# Reading an antibody interface, swap by swap

The target is a YCII-related domain-containing protein from Actinomycetota, possibly a single domain of it: MYAVILDYIRPLDEIDAALADHVTWLDAQYAAGTFLASGRREPRVGGMIIAADVSRDVLDAALAGDPFAVRSLATHTVYEFHPSKWADGVDERLRERMS

The starting binder is an antibody Fv: VH: EVQLVQSGAEVKKPGASVKVSCKASGYFFDDDFIYWVRQAPGQGLEWIGEIYIYSGFTNFNEKFKSRATLTVDTSTSTAYLELSSLRSEDTAVYYCARMNMRTYWGQGTLVTVSS VL: DIQMTQSPSSLSASVGDRVTITCKASQNINVFLAWFQQKPGKAPKGLIRSASTLESGVPSRFSGSGSGTDFTLTISSLQPEDFATYYCQQQFNTPWTFGQGTKVEIK

Predicted structure:
């Protein structure tokens, strides 16, 4: 699995102007099963994406299409991790989605 | 279940303004958009604009930018479209919509502009 | 603005026919295309998102394909309830423009 940290490098009004297009890109990745969760960071300096256990090449191809990256509004930092513990009920839903 | 319920039909004279409401139910809508689309009689769909609920940021089709205002009241979960300086060609059904993972449309609000 | 051109503007078909509707973008929009169905007097209904992903509750006879500039909506076996107008919409860059629509009539 991966955690992807988005860091904004432009003012929030430029971020908000592109945000609808970014959300459409996210929707495509959820439909493909590549992303599991995402959201705004607090304070609002970026976002975070939790990606499924896909190959790094699949993840990198998906991230390359992000309007925030394409338009130089944010950067992506990728952390790969291997889940070894899950809360009861959570791991069943995540395994179901990744299968 | 998400539902978008719009205000009732309006009849307006040229030069007036109209304010259409769109109330969301069954869903908290902080980190999402409300889209506005219209359809003139016998015509296709036309995108008017969008509002990001969290920040209030708005984008408009340039055609409407000078006459349209989008707002959201988060305490009532209600979005509003106000269109000023109405003309007969503004006669249309006005829709609100959400398009995050799944699309939801309001039932539409007919606005008729006639003298 | 990105222009979306649908073809045909209208068609008539029999129940059970395979129906194909095309949508062409004036520039590359990747896969960021949605399809909507609208029946007379009703709000539009989402069918397909991201070119090929069926929305929840949409019958499997509907399918979408394409990327870049050329996209297709297919109804594999037309049913009486599929009498409607179909619209594509690009969601690549604002303003999110629609195609002019394709009216499907059942004969």
């Amino acid at each position: 699995m991966y955690a992807v940290i988005l860091d904004y490098i432009r003012p929030l009004d430029e971020i908000d102007a592109a945000l609808a297009d970014h959300v459409t890109w996210l929707d495509a990745q959820y439909a493909a099963g590549t992303f599991l969760a995402s959201g705004r960071r607090e304070p609002r300096v970026g976002g975070m994406i939790i990606a499924a256990d896909v190959s790094r090449d699949v993840l990198d191809a998906a991230l390359a299409g992000d309007p925030f990256a394409v338009r130089s509004l944010a950067t992506h930092t990728v952390y790969e991790f291997h889940p070894s513990k899950w809360a009861d009920g959570v791991d069943e839903r995540l395994r179901e989605r990744m299968s | 279940e998400v539902q978008l319920v719009q205000s009732g039909a309006e009849v307006k004279k040229p030069g007036a303004s109209v304010k259409v409401s769109c109330k969301a139910s069954g869903y908290f809508f902080d980190d999402d958009f409300i889209y506005w689309v219209r359809q003139a009689p016998g015509q296709g769909l036309e995108w008017i604009g969008e509002i990001y609920i969290y920040s209030g940021f708005t984008n408009f089709n340039e055609k409407f930018k000078s006459r349209a205002t989008l707002t959201v009241d988060t305490s009532t979960s209600t979005a509003y479209l106000e269109l000023s300086s109405l003309r007969s060609e503004d006669t249309a059904v006005y829709y609100c919509a959400r398009m995050n993972m799944r699309t939801y449309w309001g039932q539409g609000t007919l606005v008729t502009v006639s003298s | 603005d990105i222009q979306m051109t649908q073809s045909p503007s209208s068609l008539s078909a029999s129940v059970g026919d395979r129906v194909t509707i095309t949508c062409k973008a004036s520039q590359n929009i990747n896969v960021f295309l949605a399809w909507f169905q609208q029946k007379p007097g009703k709000a539009p209904k989402g069918l397909i998102r991201s070119a090929s992903t069926l929305e929840s509750g949409v019958p499997s006879r509907f399918s979408g394909s394409g990327s870049g500039t050329d996209f297709t909506l297919t109804i594999s076996s037309l049913q009486p309830e599929d009498f409607a107008t179909y619209y594509c919409q690009q969601q690549f860059n604002t303003p999110w423009t629609f195609g002019q629509g394709t009216k499907v009539e059942i004969k």

The site is largely helical. VH meets the target around Asp16 to Ala20 and reaches Arg40 on a strand and Arg44 in a loop, while VL lies along Ala20 to Ala31. Numbering is sequential within each chain, and binder residues are marked VH or VL.

Every structure and outcome here is a computed prediction, not a laboratory measurement. Each round alters the parent, the best design so far.

## 1. VH 33

Does methionine in place of VH Phe33 strengthen binding?

Result: No, predicted binding weakens sharply. The parent's CDR-H1 ring rests on the target's Leu19 and Ala20, whereas the variant has no reliable pose. Methionine is also hydrophobic, so this patch may need a flat, rigid partner.

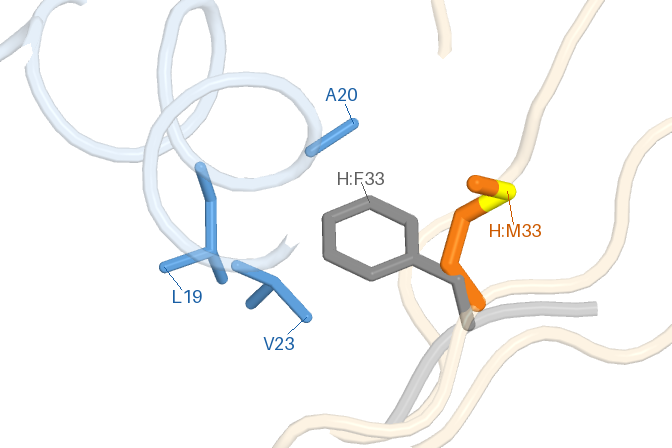
Methionine in place of VH Phe33 near the target's Leu19, Ala20 and Val23, with the old side chain gray, the new one orange and the target blue. Throughout, dashed lines are the polar contacts of just the one model drawn; the text follows the consensus of the predictions, so the two can differ.

## 2. VL 49 and 92

Do lysine in place of VL Arg49 and leucine in place of VL Phe92 improve on the parent?

Result: No, a large predicted step backward. Framework Arg49 hydrogen-bonds to the backbone of the target's Asp27, while Phe92 only grazes Asp21 and Arg71. The variant cannot be placed with confidence, and either swap could be responsible.

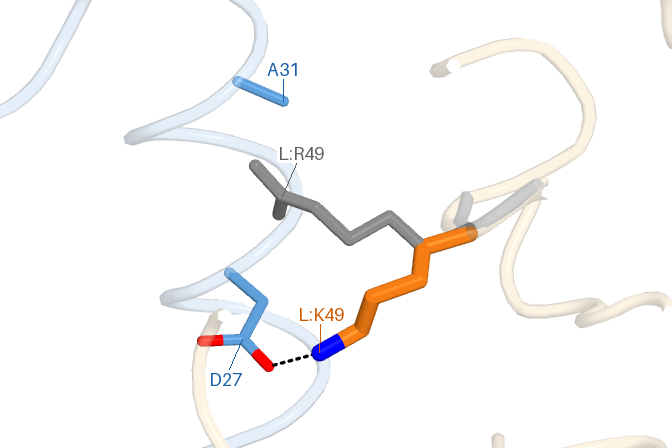
Lysine in place of VL Arg49, with the target's Asp27 and Ala31.

## 3. VH 54 and VL 50

Should tryptophan in place of VH Tyr54 and arginine in place of VL Ser50 be carried forward?

Result: No; they seem to undermine predicted binding badly. Tyr54 lies against the target's Arg40 and Arg44, and Ser50 against Ala28. Both replacements are bulkier and may crowd the site, but no dependable pose emerges to confirm this.

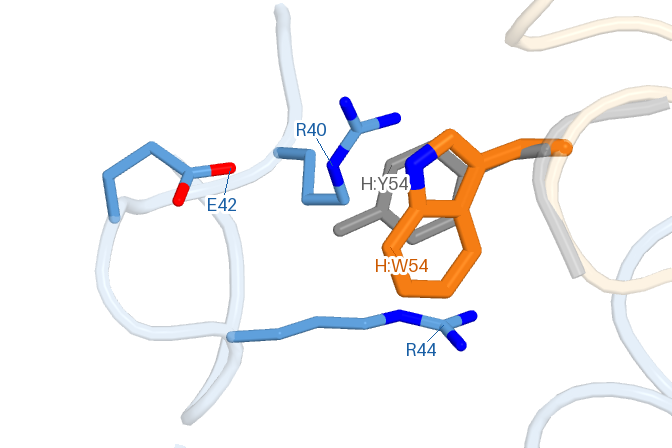
Tryptophan in place of VH Tyr54, overlaid on the parent's pose, with the target's Arg40, Glu42 and Arg44.

## 4. VL 93

What does arginine in place of VL Asn93 do to binding?

Result: A predicted improvement, making this the new parent. Asn93, in CDR-L3, hardly reaches the target's Asp21 and Arg71. Arginine packs against Arg71, and VL Thr94 gains a backbone hydrogen bond to Asp21. These contacts may outweigh the repulsion between neighbouring positive charges.

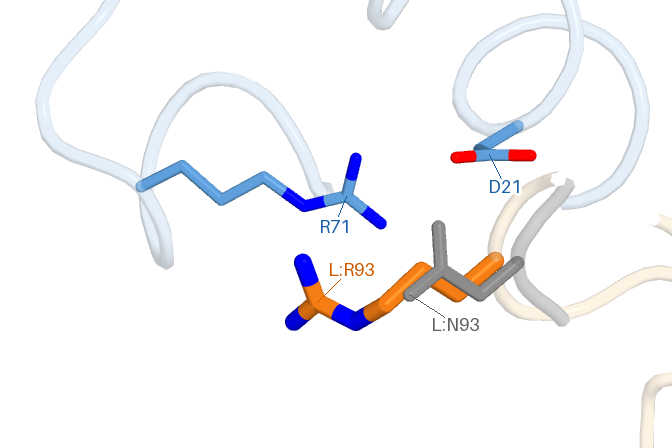
Arginine in place of VL Asn93, with the target's Asp21 and Arg71.

## 5. VH 35

Does arginine in place of VH Tyr35 bring stronger binding?

Result: No, binding is predicted to be far weaker, with no credible pose. Tyr35 only brushes the target's Ala20, so direct contact explains little. The ring may support neighbouring loops in a place where a charge is hard to accommodate.

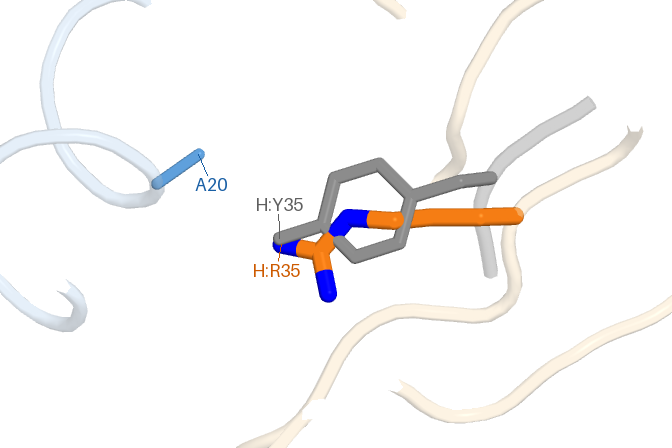
Arginine in place of VH Tyr35, with the target's Ala20.

## 6. VH 57 and VL 94

Are tyrosine in place of VH Phe57 and leucine in place of VL Thr94 an advance?

Result: No, a major predicted setback. Phe57 covers the target's Asp13, Asp16 and Ala17, and Thr94 bonds to Asp21 through its backbone. The added hydroxyl or the larger leucine might disturb this fit, but the variant's placement is too uncertain to tell.

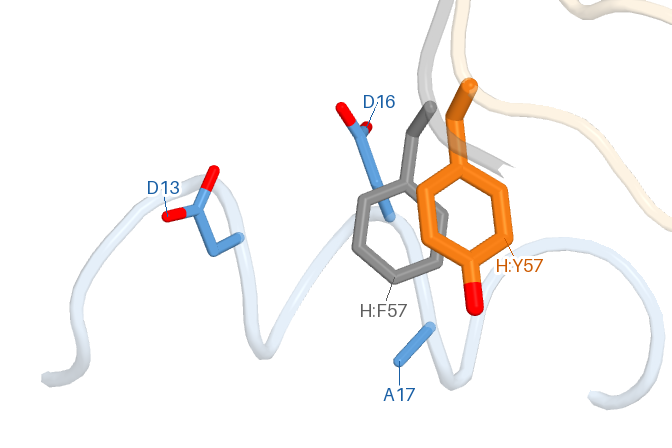
Tyrosine in place of VH Phe57, with the target's Asp13, Asp16 and Ala17.

## 7. VH 54

Should glycine in place of VH Tyr54 be kept?

Result: No; predicted binding suffers greatly, and the pose becomes unreliable. Glycine removes the ring that lies against the target's Arg40 and Arg44. Aromatic faces pair well with arginine, so losing this surface, perhaps along with loosening CDR-H2, is a plausible cause.

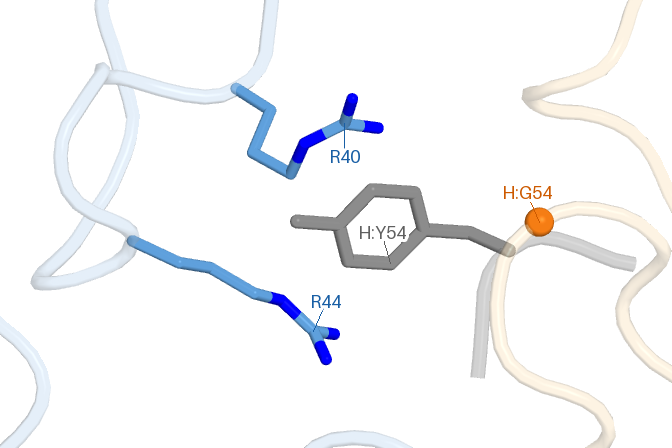
Glycine in place of VH Tyr54, overlaid on the parent's pose, with the target's Arg40 and Arg44.

## 8. VH 54 and VL 92

What follows from glycine in place of VH Tyr54 together with isoleucine in place of VL Phe92?

Result: A large predicted reduction, again without a trustworthy pose. Glycine alone already does this much harm. Isoleucine offers no rescue, and the cost of changing Phe92, which skims the target's Asp21 and Arg71, remains unknown.

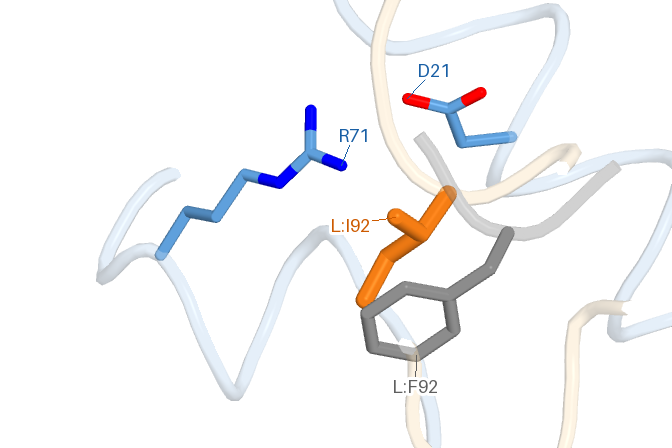
Isoleucine in place of VL Phe92, with the target's Asp21 and Arg71.

## 9. VL 96

Does isoleucine in place of VL Trp96 tighten binding?

Result: No, predicted binding drops steeply, and no firm pose remains. Trp96 packs against the target's Ala20 and hydrogen-bonds to Asp21. Isoleucine has neither the broad ring nor its NH donor, and both may matter.

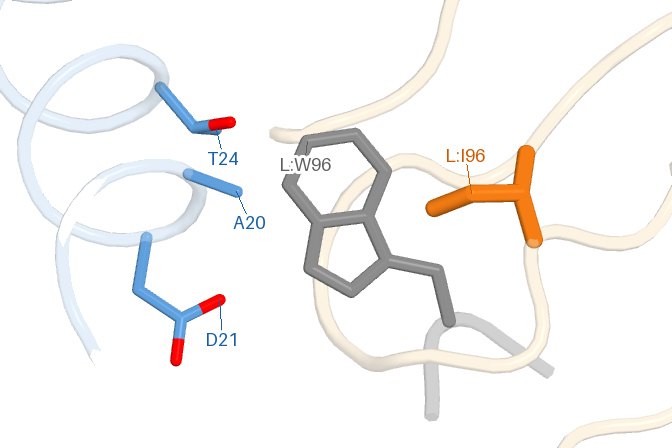
Isoleucine in place of VL Trp96, with the target's Ala20, Asp21 and Thr24.

## 10. VH 54 and 57

Do glutamate in place of VH Tyr54 and aspartate in place of VH Phe57 better the parent?

Result: No, a long step backward in the prediction, leaving the pose unresolved. Glutamate could complement the target's Arg40 and Arg44, but aspartate would face the acidic Asp13 and Asp16. Repulsion or the loss of either ring could explain the decline.

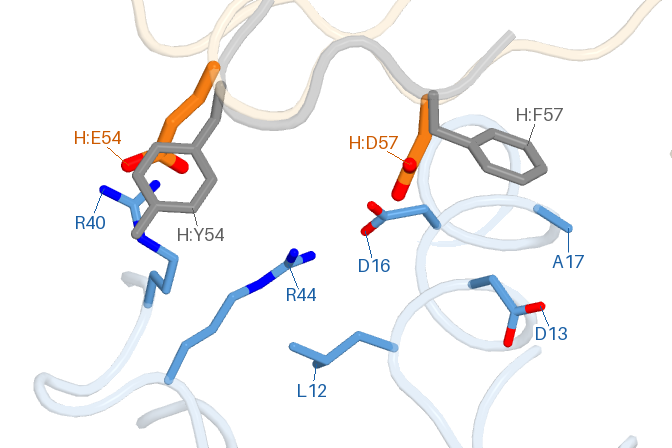
Glutamate in place of VH Tyr54 and aspartate in place of VH Phe57, overlaid on the parent's pose, with the target's Asp13, Asp16, Arg40 and Arg44.

## 11. VH 52 and VL 96

Should phenylalanine in place of VH Tyr52 and glutamine in place of VL Trp96 go forward?

Result: No; they appear very damaging to predicted binding, and yield no convincing pose. Tyr52 lies on the target's Asp16 and Leu19, and phenylalanine keeps its ring without the hydroxyl. Glutamine might still bond to Asp21 but offers Ala20 less surface. Given round 9, losing Trp96 could be explanation enough.

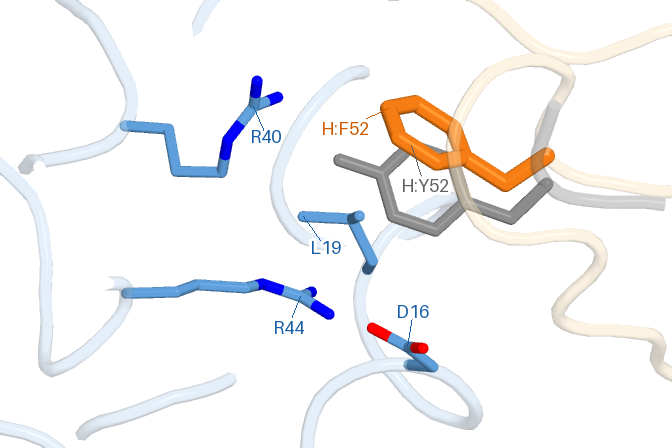
Phenylalanine in place of VH Tyr52, overlaid on the parent's pose, with the target's Asp16, Leu19, Arg40 and Arg44.

## 12. VH 52 and VL 93

How does binding respond to histidine in place of VH Tyr52 and aspartate in place of VL Arg93?

Result: A severe predicted reduction, with no assured placement. Histidine offers the target's Asp16 and Leu19 a smaller ring. Aspartate could attract Arg71, but would also sit near Asp21. The two effects cannot be separated.

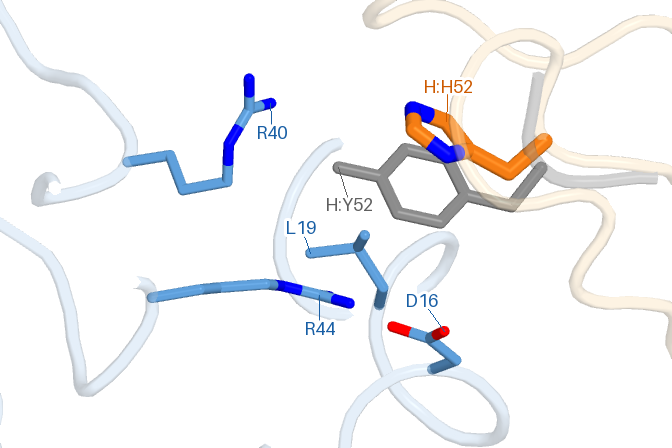
Histidine in place of VH Tyr52, overlaid on the parent's pose, with the target's Asp16, Leu19, Arg40 and Arg44.

## 13. VH 57 and VL 49

Do histidine in place of VH Phe57 and tyrosine in place of VL Arg49 give stronger binding?

Result: Yes, stronger binding is predicted, and both enter the parent. Histidine preserves the packing on the target's Asp13, Asp16 and Ala17 and adds a hydrogen bond to Asp13's backbone. Arg49, which in this parent forms a salt bridge with Asp27, gives way to a ring lying on Asp27 and Ala31. VL Thr94 loses its bond to Asp21. The new contacts apparently outweigh the losses, though neither swap can claim the credit alone.

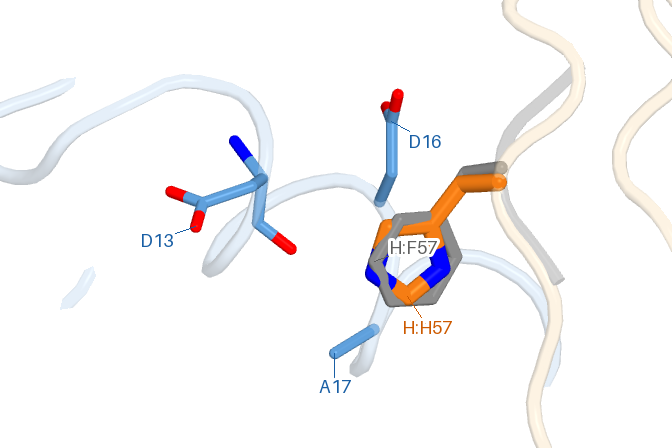
Histidine in place of VH Phe57, with the target's Asp13, Asp16 and Ala17.

## 14. VL 93

Is serine in place of VL Arg93 an improvement?

Result: No, the predictions are roughly equal, so arginine stays. In this parent, Arg93 sits near the target's Arg71 without packing against it. Serine removes the like charge but scarcely contacts Asp21 or Arg71. Arginine's earlier advantage may depend on the surrounding design.

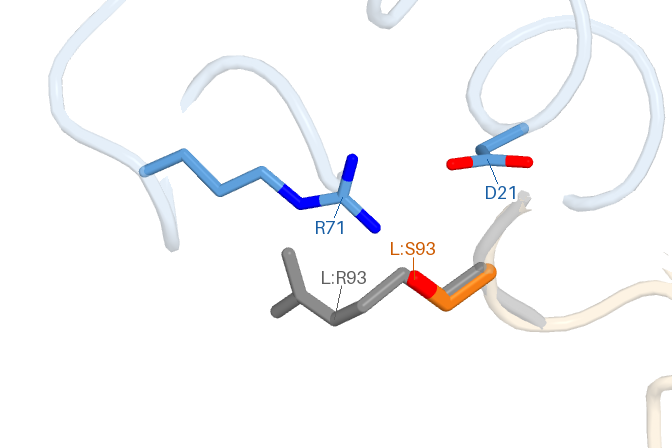
Serine in place of VL Arg93, with the target's Asp21 and Arg71.

## 15. VH 59 and VL 32

Should threonine in place of VH Asn59 and glutamine in place of VL Phe32 be adopted?

Result: Yes; they seem to boost predicted binding, and both join the parent. Threonine gives up Asn59's hydrogen bond to the backbone of the target's Ala17. Glutamine loses Phe32's contact with Ala28 but still packs on Thr24 and Trp25, and its amide bonds to Thr24 and Asp21's backbone. VL Trp96 also gains packing on Thr24. The new polar contacts are a plausible source of the gain, although neither swap is tested alone.

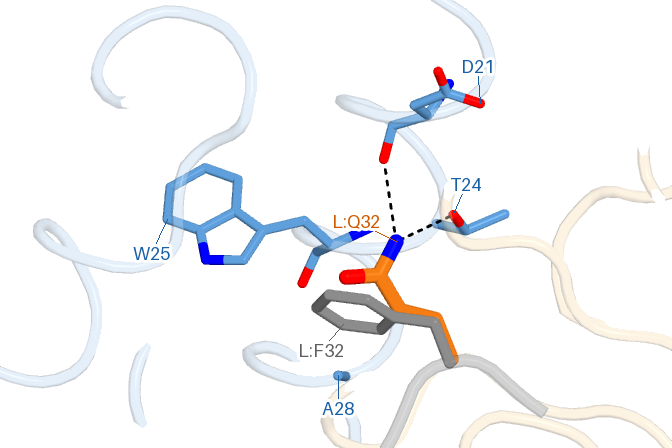
Glutamine in place of VL Phe32, with the target's Asp21, Thr24, Trp25 and Ala28.

## 16. VH 33

What is the effect of aspartate in place of VH Phe33?

Result: A large predicted reduction, without a reliable pose. A short, charged side chain is a poor match for the target's nonpolar Leu19 and Ala20. Together with methionine's result, this suggests that the ring itself matters.

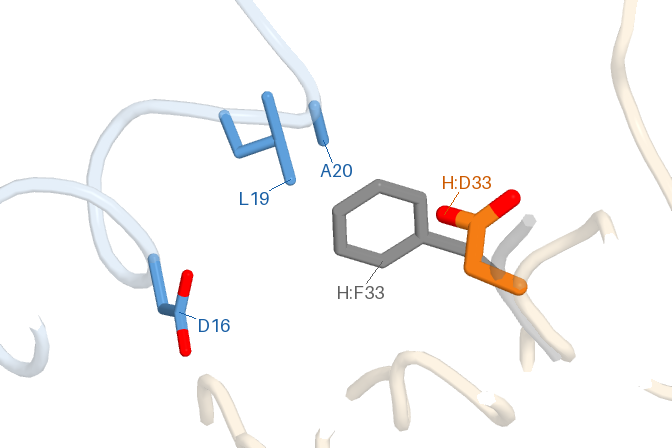
Aspartate in place of VH Phe33, overlaid on the parent's pose, with the target's Asp16, Leu19 and Ala20.

## What this target wants

The best design comes from round 15 and carries VH His57 and Thr59 with VL Gln32, Tyr49 and Arg93. Its interface is modelled with confidence, and it is predicted to bind far better than the start.

Its sequence is: VH: EVQLVQSGAEVKKPGASVKVSCKASGYFFDDDFIYWVRQAPGQGLEWIGEIYIYSGHTTFNEKFKSRATLTVDTSTSTAYLELSSLRSEDTAVYYCARMNMRTYWGQGTLVTVSS VL: DIQMTQSPSSLSASVGDRVTITCKASQNINVQLAWFQQKPGKAPKGLIYSASTLESGVPSRFSGSGSGTDFTLTISSLQPEDFATYYCQQQFRTPWTFGQGTKVEIK

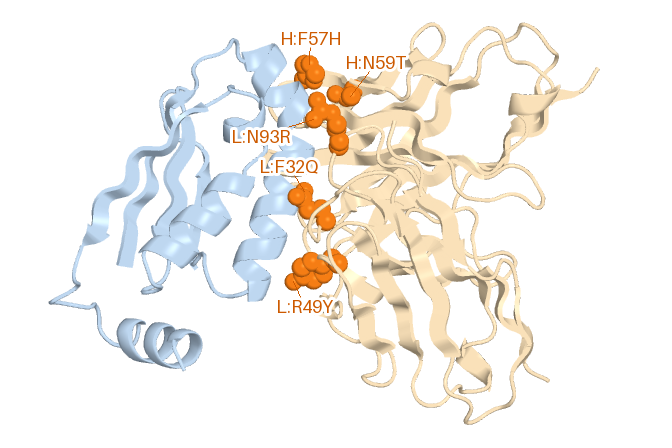
The final complex, with the target pale blue, the binder pale orange and side chains that differ from the start shown as orange spheres.

The predictions favor aromatic anchors: VH Phe33 on the target's Leu19 and Ala20, VH Tyr54 against Arg40, and VL Trp96 on Ala20 and Thr24 with its bond to Asp21. They also favor keeping VH Tyr35, despite its slight contact. VH Tyr52, changed only in pairs, covers Asp16 and Leu19 and bonds to Arg40 in the final model. The untested VH Asp31 and Ser55 supply a salt bridge to Arg40 and a hydrogen bond to Asp16, respectively.

Along the helices, paired swaps point toward side chains that both pack and hydrogen-bond, such as VH His57 at Asp13 and VL Gln32 at Asp21 and Thr24, and toward VL Tyr49 lying on Asp27. VL 93 accepts arginine or serine late in the series.

The predictions argue against replacing the anchor rings with smaller, flexible or charged side chains, and against assuming that a residue with little target contact is free to change.